# Mutating a minibinder against a Pseudoteredinibacter TPR protein

The target is a tetratricopeptide repeat (TPR) protein from Pseudoteredinibacter, possibly a single domain of it.

Target sequence: MSLDSNIAHQIEELCDRGYQLYDEQSYEAALRVFYQAWLKLPKPQAQYQQAAWVLTAIGDSYYKLSNYSQSIEALNSALHCPGGQLAFIHTRLAQAYYESGDKNSSAEHFQKAEEMDPKQTQKLAPKYRLFIKNNRLKR

Starting binder sequence: MSEVAEQVAEAAKKEGLSKKSVYESVKKLLKKAGESIEDDDLILDEEARAVVEALKSEGLSKKSMISVLRRLKIKNGDHQLFDAGKEIIEKL

The predicted pose of the binder on its target:
């Protein structure tokens, strides 16, 4: 699953630029840059770890834009790429499922995120922390 | 635990730093932080402080330290470390 080094470098630079826009809360602009990074990947894109980076960024940007269906789609796709089993992806999926009303999927992903990295839930908004606590009590 | 040190050291290579030097610095400071943590809710903040201190001790500017943390966000999904670390860096 090795990618040409020039293409890999370009994707890293685009991801860096996209996250700078994201950090300035310019989520639509960030999303456009992340899609430019996606277009750099040779098909089939999902064989590359860089696809996981880009899909995670796309899904995260959609989440910030309250487009939870597109967020969930991108993040689930990232999970199936090499290196895509990241605790953060489960955290963001859980939040997106929560906001879209699928509380069962939300709880399952929060549990997975905590199993992988307990720090994932420490600074979440109170609604998520309460939801997670209540679901531990239900089992 | 040394996974964070390895990841930070790898991300710092683009800033021209020795991977071995950064790894040892981060590992030492994370071990020191781990010995003093009394509240699990503070693990992220203490981890971020150790990483920022290590990068600063290696001579990186604020901008370069933020760039290293952003590479971790891109490659490893370390969004919480980035947010906590950036907050610390901006107060330096």

All structures and binding effects described here were computed, and none was measured in a laboratory.

## 1. Binder position 73

Introducing p.Lys73Phe was predicted to lower binding sharply. In helix 4, the binder's Lys73 had rested against target Tyr19 and formed a salt bridge with target Asp23. Phenylalanine is uncharged and more rigid, which may suit that spot poorly, but the variant could not be placed reliably enough to tell. The starting binder remained the working design.

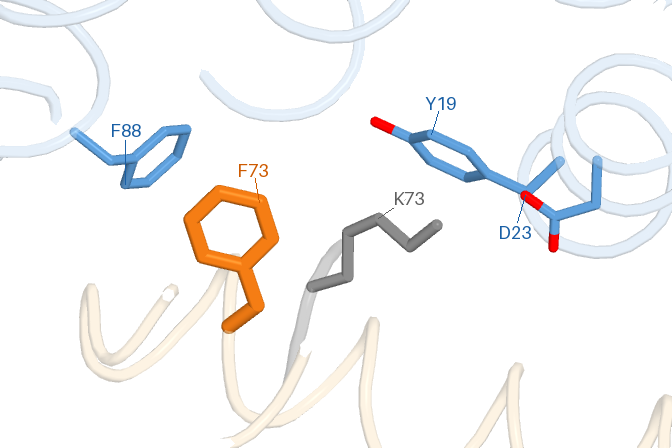
p.Lys73Phe near target Tyr19, Asp23 and Phe88, with the old side chain gray, the new one orange and target residues blue. Throughout, dashed lines are the polar contacts of just the one model drawn; the text follows the consensus of the predictions, so the two can differ.

## 2. Binder positions 74, 76, 79 and 80

Together, p.Ile74Lys, p.Asn76Tyr, p.His79Phe and p.Gln80Ser greatly weakened predicted binding and were dropped. The binder's Ile74 had nestled among target Cys15, Asp16, Tyr19 and Trp53, a largely hydrophobic patch where a charge could be costly. Binder Asn76 had grazed target Leu86, His79 had met target Tyr19 and Phe88, and Gln80 had hydrogen-bonded to target Gln120. No dependable complex emerged to suggest which change mattered.

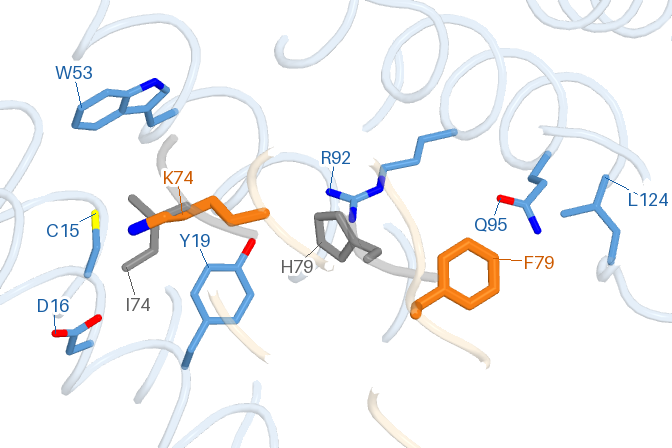
p.Ile74Lys and p.His79Phe near target Cys15, Asp16, Tyr19 and Trp53.

## 3. Binder positions 41, 47, 70 and 80

The variant with p.Asp41Ser, p.Glu47Met, p.Arg70Phe and p.Gln80Tyr was severely impaired in predicted binding and was discarded. The binder's Arg70 had formed salt bridges with target Asp16 and Asp23, and its Glu47 with target Lys119. Neutral replacements cannot make such pairs, a plausible cost, though the variant's position on the target was too uncertain to check.

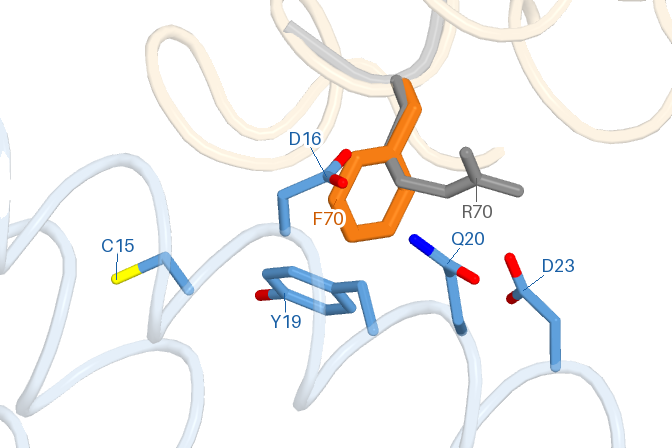
p.Arg70Phe laid onto the earlier design's pose, near target Asp16, Tyr19, Gln20 and Asp23.

## 4. Binder positions 73 to 76

Comparing p.Lys73Arg, p.Ile74Trp, p.Lys75Leu and p.Asn76Arg with the working design gave the latter a large predicted advantage. Binder Arg73 preserved lysine's contacts, and Arg76 only grazed the target. However, the bulky Trp74 touched target Glu12 instead of Asp16, and Leu75 gave up lysine's salt bridge to target Glu12. Binder Arg70 also lost target Asp16, so disrupted charge pairing along helix 4 may have contributed.

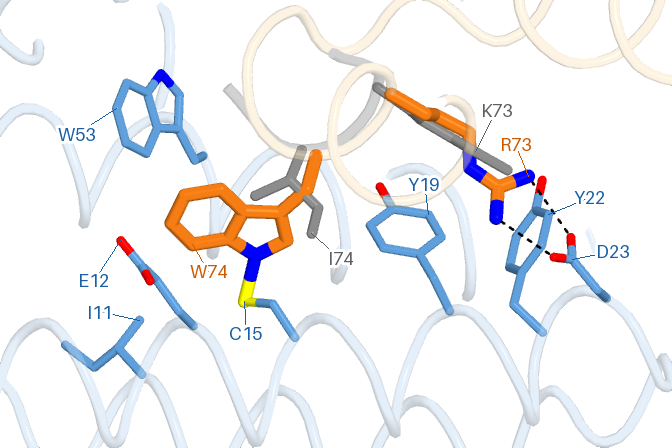
p.Ile74Trp and p.Lys73Arg near target Glu12, Cys15, Tyr19, Asp23 and Trp53.

## 5. Binder position 42

The binder with p.Leu42Ile was predicted to roughly match the working design and was not adopted. This loop position went from no stable contact to brushing target Gln122, while binder Gln80 lost some packing against target Gln120.

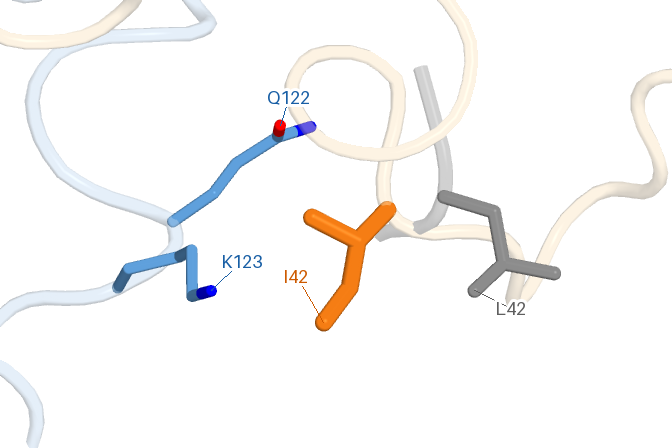
p.Leu42Ile near target Gln122 and Lys123.

## 6. Binder positions 15, 43, 71 and 82

Introducing p.Glu15Gln, p.Ile43Thr, p.Arg71Lys and p.Phe82Tyr was predicted to raise binding, and this became the working design. In helix 5, binder Tyr82 kept phenylalanine's contact with target Asp23 and added a hydrogen bond, which its hydroxyl makes possible. Binder Lys71 formed a salt bridge with target Glu12, where arginine had made no lasting contact. Binder Thr43 touched target Lys119 more lightly than isoleucine had, and Gln15 stayed off the interface.

Elsewhere, binder Glu87 gained a salt bridge with target Lys123, while binder Lys14, Glu47 and Lys73 lost theirs. The new polar contacts may have outweighed these losses, but no single mutation could be credited.

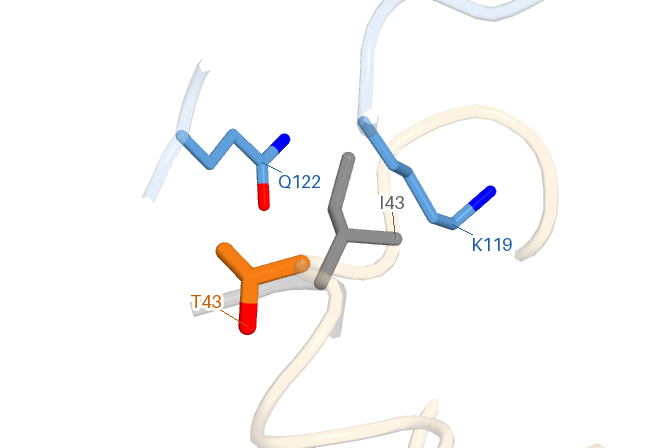
p.Ile43Thr near target Lys119 and Gln122.

## 7. Binder positions 45, 70, 79 and 80

Combining p.Asp45Glu, p.Arg70Asn, p.His79Arg and p.Gln80Tyr weakened modelled binding drastically, so none was kept. Binder Asp45 had paired with target Lys123, Arg70 with target Asp16, and His79 had leaned on target Phe88. Changing these along with the hydrogen-bonding Gln80 may have disturbed too much of the interface, although no trustworthy arrangement was obtained.

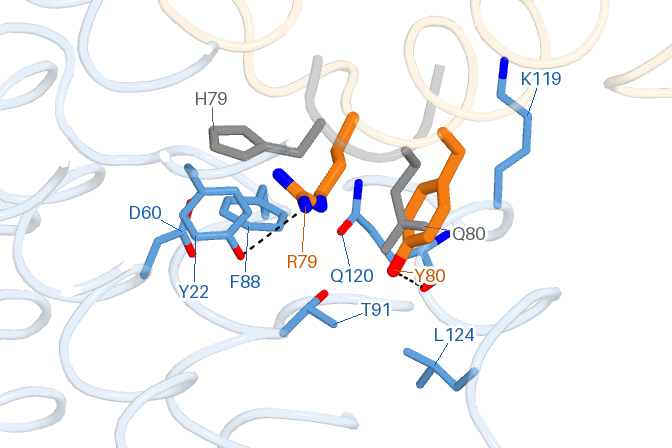
p.Gln80Tyr and p.His79Arg near target Tyr22, Asp60, Phe88 and Gln120.

## 8. Binder position 80

Predicted binding of the p.Gln80Met variant was essentially unchanged, and glutamine stayed. Methionine gave up the hydrogen bonds to target Gln120 but still lay against it and also reached target Phe88. Nonpolar contact apparently compensated for the lost polar bonds.

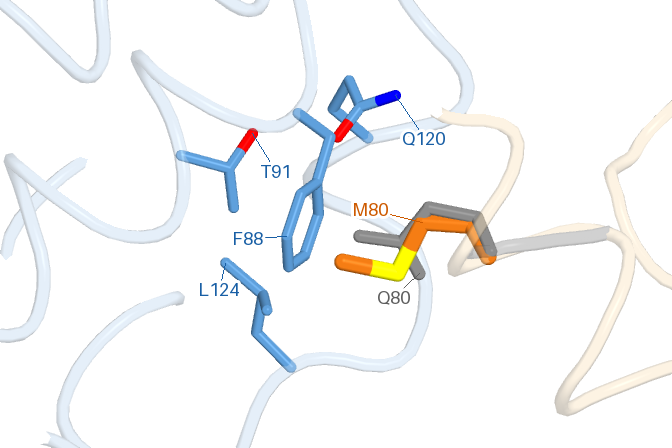
p.Gln80Met near target Phe88, Thr91, Gln120 and Leu124.

## 9. Binder position 74

Between p.Ile74Thr and the working design, the predicted advantage went heavily to the working design. The smaller, more polar threonine retained target Cys15 and Trp53 but lost Asp16 and Tyr19, and a restored salt bridge from binder Lys14 to target Glu12 did not compensate. As a lone mutation, this was good evidence that the patch favored isoleucine's shape and hydrophobic bulk.

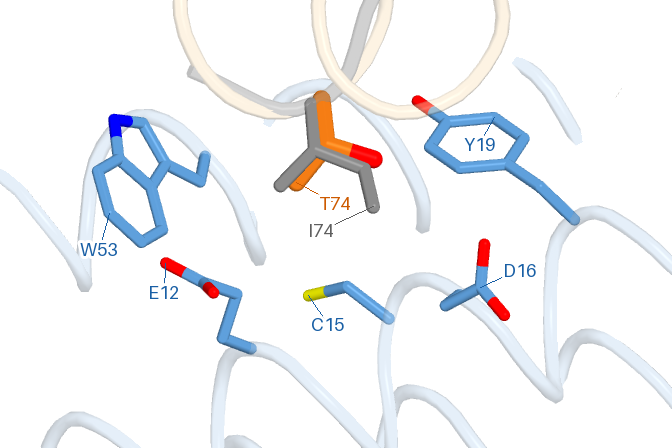
p.Ile74Thr near target Cys15, Asp16, Tyr19 and Trp53.

## 10. Binder position 28

The binder with p.Lys28Glu performed about as well as the working design in the predictions and was set aside. Neither side chain at this helix 2 position engaged the target, which probably explains why reversing the charge mattered little. Binder Gln80 lost a hydrogen bond to target Gln120 without evident cost.

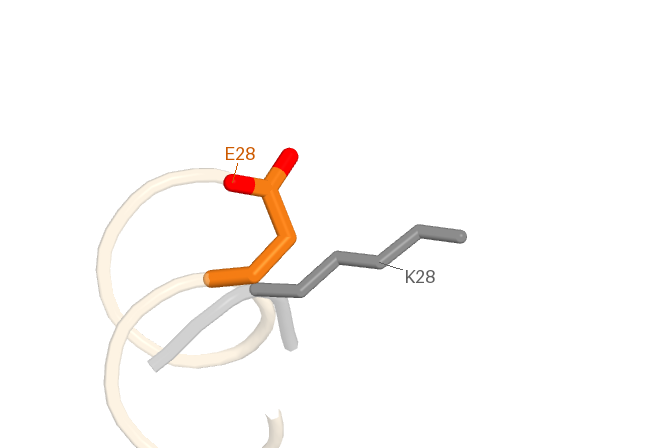
p.Lys28Glu, with no target residue close enough to draw.

## 11. Binder position 78

Introducing p.Asp78Leu raised predicted binding, making this the new working design. Neither residue made a stable target contact from this loop, but binder Lys73 regained its salt bridge with target Asp23. Removing a negative charge might have helped near an acidic target surface, or altered the loop. The contacts did not settle the cause.

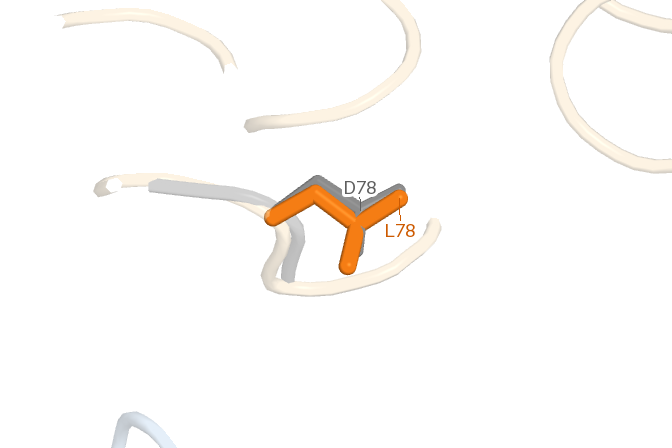
p.Asp78Leu, with no target residue close enough to draw.

## 12. Binder positions 42, 47, 82 and 87

The set p.Leu42Phe, p.Glu47Asp, p.Tyr82Glu and p.Glu87Trp strongly weakened computed binding and was rejected. Binder Glu82 replaced tyrosine's hydrogen bond to target Asp23 with a nearby like charge, a likely source of repulsion, and Trp87 lost glutamate's light touch on target Lys123. Binder Phe42 and Asp47 engaged target Lys119 as Leu44 let go of it. New salt bridges from binder Arg70 and Lys86 to target Asp23 did not rescue the design.

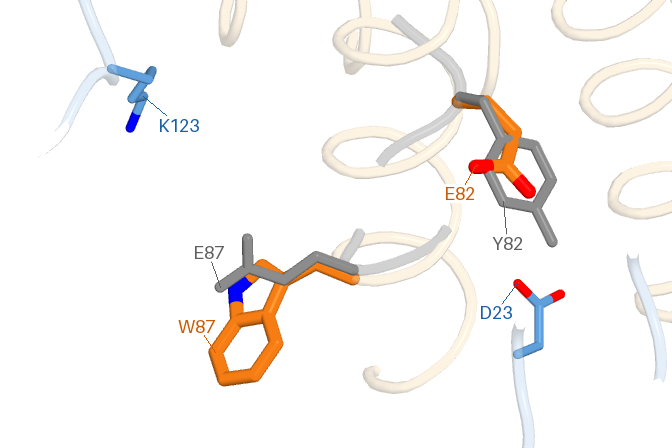
p.Tyr82Glu and p.Glu87Trp near target Asp23 and Lys123.

## 13. Binder positions 44, 70, 82 and 86

With p.Leu44Ile, p.Arg70Lys, p.Tyr82Met and p.Lys86Gly, predicted binding was badly impaired, and the working design stood. Binder Lys70 kept the positive charge but lost arginine's salt bridge to target Asp16 and its packing, hinting that charge alone was insufficient. Binder Met82 merely brushed target Asp23, Gly86 made no stable contact, and Ile44 lost target Lys119. The binder also shifted, loosening its hold on target Gln120 and blurring each mutation's role.

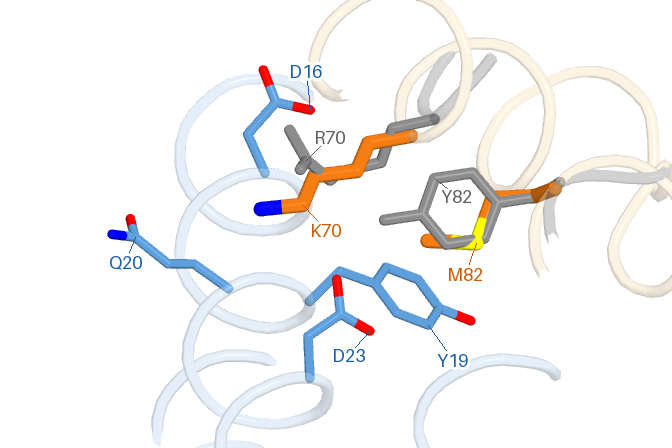
p.Arg70Lys and p.Tyr82Met near target Asp16, Tyr19, Gln20 and Asp23.

## 14. Binder position 42

Comparing p.Leu42Ile with the updated working design gave a predicted near tie, so leucine stayed. Both side chains just skimmed target Lys119 and Gln122. The salt bridge from binder Lys73 to target Asp23 disappeared at little apparent cost, suggesting that this bridge alone explained neither design 1 nor design 11.

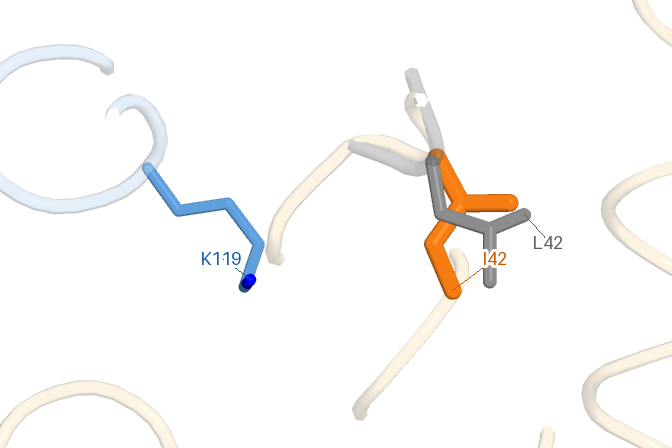
p.Leu42Ile near target Lys119.

## 15. Binder positions 45, 70, 73 and 80

The binder with p.Asp45Asn, p.Arg70Glu, p.Lys73Arg and p.Gln80Tyr was predicted to underperform the working design and was not retained. Binder Glu70 put a negative charge beside target Asp16 and Asp23, probably unfavorably. Binder Asn45 exchanged a salt bridge with target Lys123 for a hydrogen bond, and Leu44 and Tyr82 lost packing. Binder Arg73 again preserved lysine's contacts, while Tyr80, like methionine earlier, lay against target Phe88 and Gln120 without hydrogen bonds.

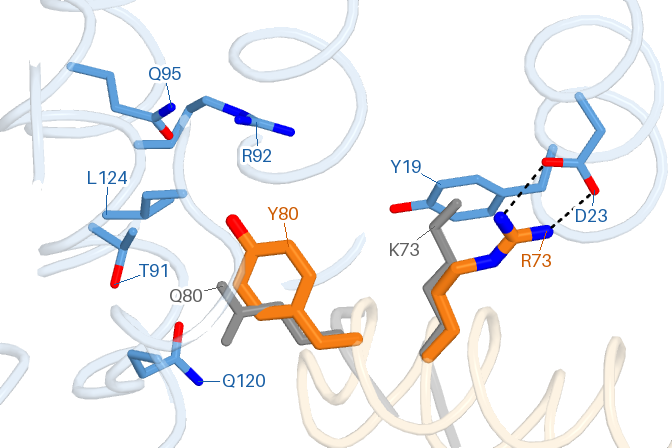
p.Gln80Tyr and p.Lys73Arg near target Tyr19, Asp23, Thr91 and Gln120.

## 16. Binder position 9

Introducing p.Ala9Gly left predicted binding largely intact but was not carried forward. Glycine tends to destabilize helices, yet neither residue at this helix 1 site held a target contact.

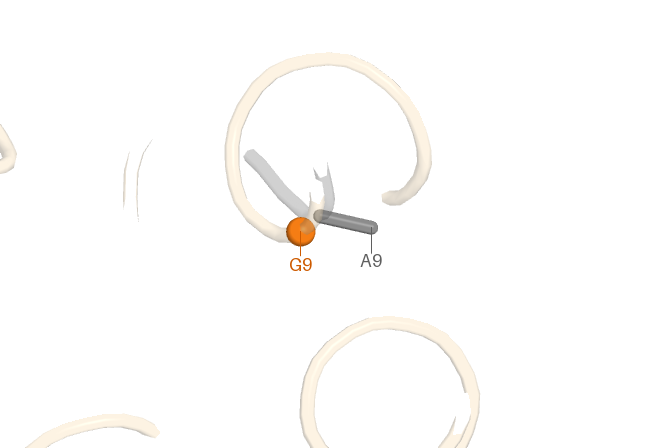
p.Ala9Gly, with no target residue close enough to draw.

## 17. Binder position 67

The p.Ser67Ala mutation had no clear effect on predicted binding, and serine was retained. Although it sat in helix 4, neither residue engaged the target, so the hydroxyl seemed dispensable.

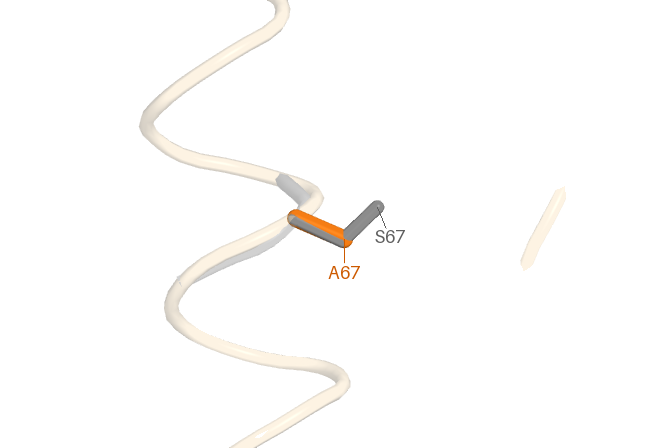
p.Ser67Ala, with no target residue close enough to draw.

## 18. Binder positions 47, 74, 77 and 79

The variant with p.Glu47His, p.Ile74Val, p.Gly77Phe and p.His79Tyr was heavily impaired in modelled binding and was dropped. Binder Phe77 gained contact with target Ala52, Trp53 and Thr56, and Tyr79 kept histidine's hydrogen bond to target Tyr19 while packing more broadly. However, the shorter Val74 lost target Asp16 and Trp53, and binder His47 and Leu44 lost target Lys119. Shrinking position 74 may have hurt, as in design 9, though the new rings could also have caused crowding.

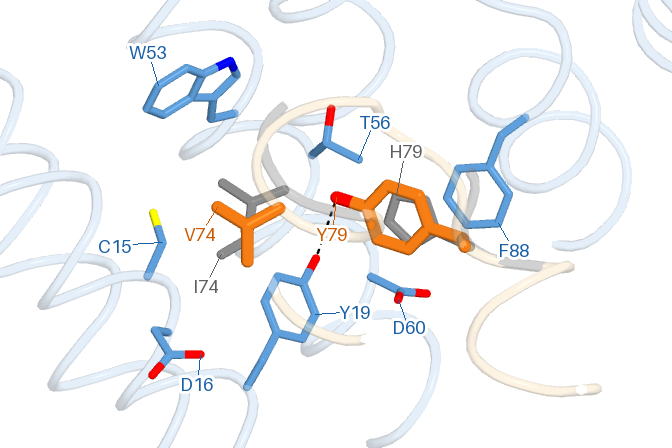
p.Ile74Val and p.His79Tyr near target Cys15, Tyr19, Trp53, Thr56 and Phe88.

## 19. Binder positions 44, 73, 82 and 87

Comparing p.Leu44Val, p.Lys73Gly, p.Tyr82Val and p.Glu87Gln with the working design favored the latter by a wide predicted margin. Binder Val44 kept leucine's contacts, but Gly73, Val82 and Gln87 no longer engaged the target. Binder Arg70 switched from target Asp16 to Asp23, while Lys71 picked up target Asp16. This reshuffling apparently could not replace what binder Lys73 and Tyr82 had supplied around target Tyr19 and Asp23.

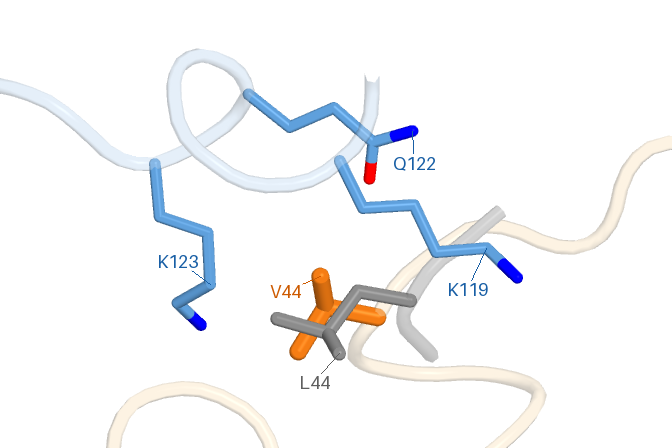
p.Leu44Val near target Lys119, Gln122 and Lys123.

## The final design

Design 11 was the best overall, carrying p.Glu15Gln, p.Ile43Thr, p.Arg71Lys, p.Asp78Leu and p.Phe82Tyr. It was predicted to bind better than the starting binder, through a confidently modelled interface.

Final binder sequence: MSEVAEQVAEAAKKQGLSKKSVYESVKKLLKKAGESIEDDDLTLDEEARAVVEALKSEGLSKKSMISVLRKLKIKNGLHQLYDAGKEIIEKL

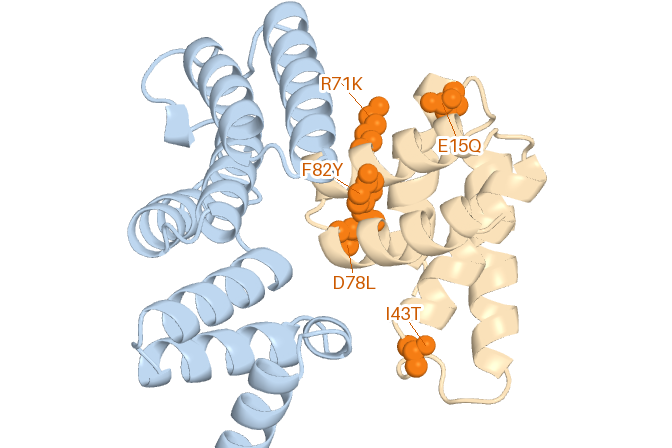
The whole final complex, with the target pale blue, the binder pale orange and side chains that differ from the start as orange spheres.

## What this target wants from a binder

The predictions favored isoleucine at binder position 74, fitted against target Cys15, Asp16, Tyr19 and Trp53. Around it, they favored long, positive side chains facing the target's acids: binder Arg70 for Asp16, Lys71 and Lys75 for Glu12, and Lys73 for Asp23 and the Tyr19 ring.

In helix 5, the preferred binder used rings capable of hydrogen bonding, with His79 at target Tyr19 and Phe88, and Tyr82 at target Asp23. Position 80 accepted glutamine or methionine beside target Gln120. In helix 3, binder Leu44, Asp45 and Glu47 offered hydrophobic and acidic partners for target Lys119 and Lys123, with a backbone hydrogen bond to target Gln122. Leucine was favored over aspartate at binder position 78, despite making no stable contact.

The predictions argued against threonine at binder position 74 and phenylalanine at 73, each tested alone. Less directly, from combined mutations, they disfavored other replacements of binder Ile74 or Arg70, acids at binder positions 70 and 82, and replacing several established contacts at once.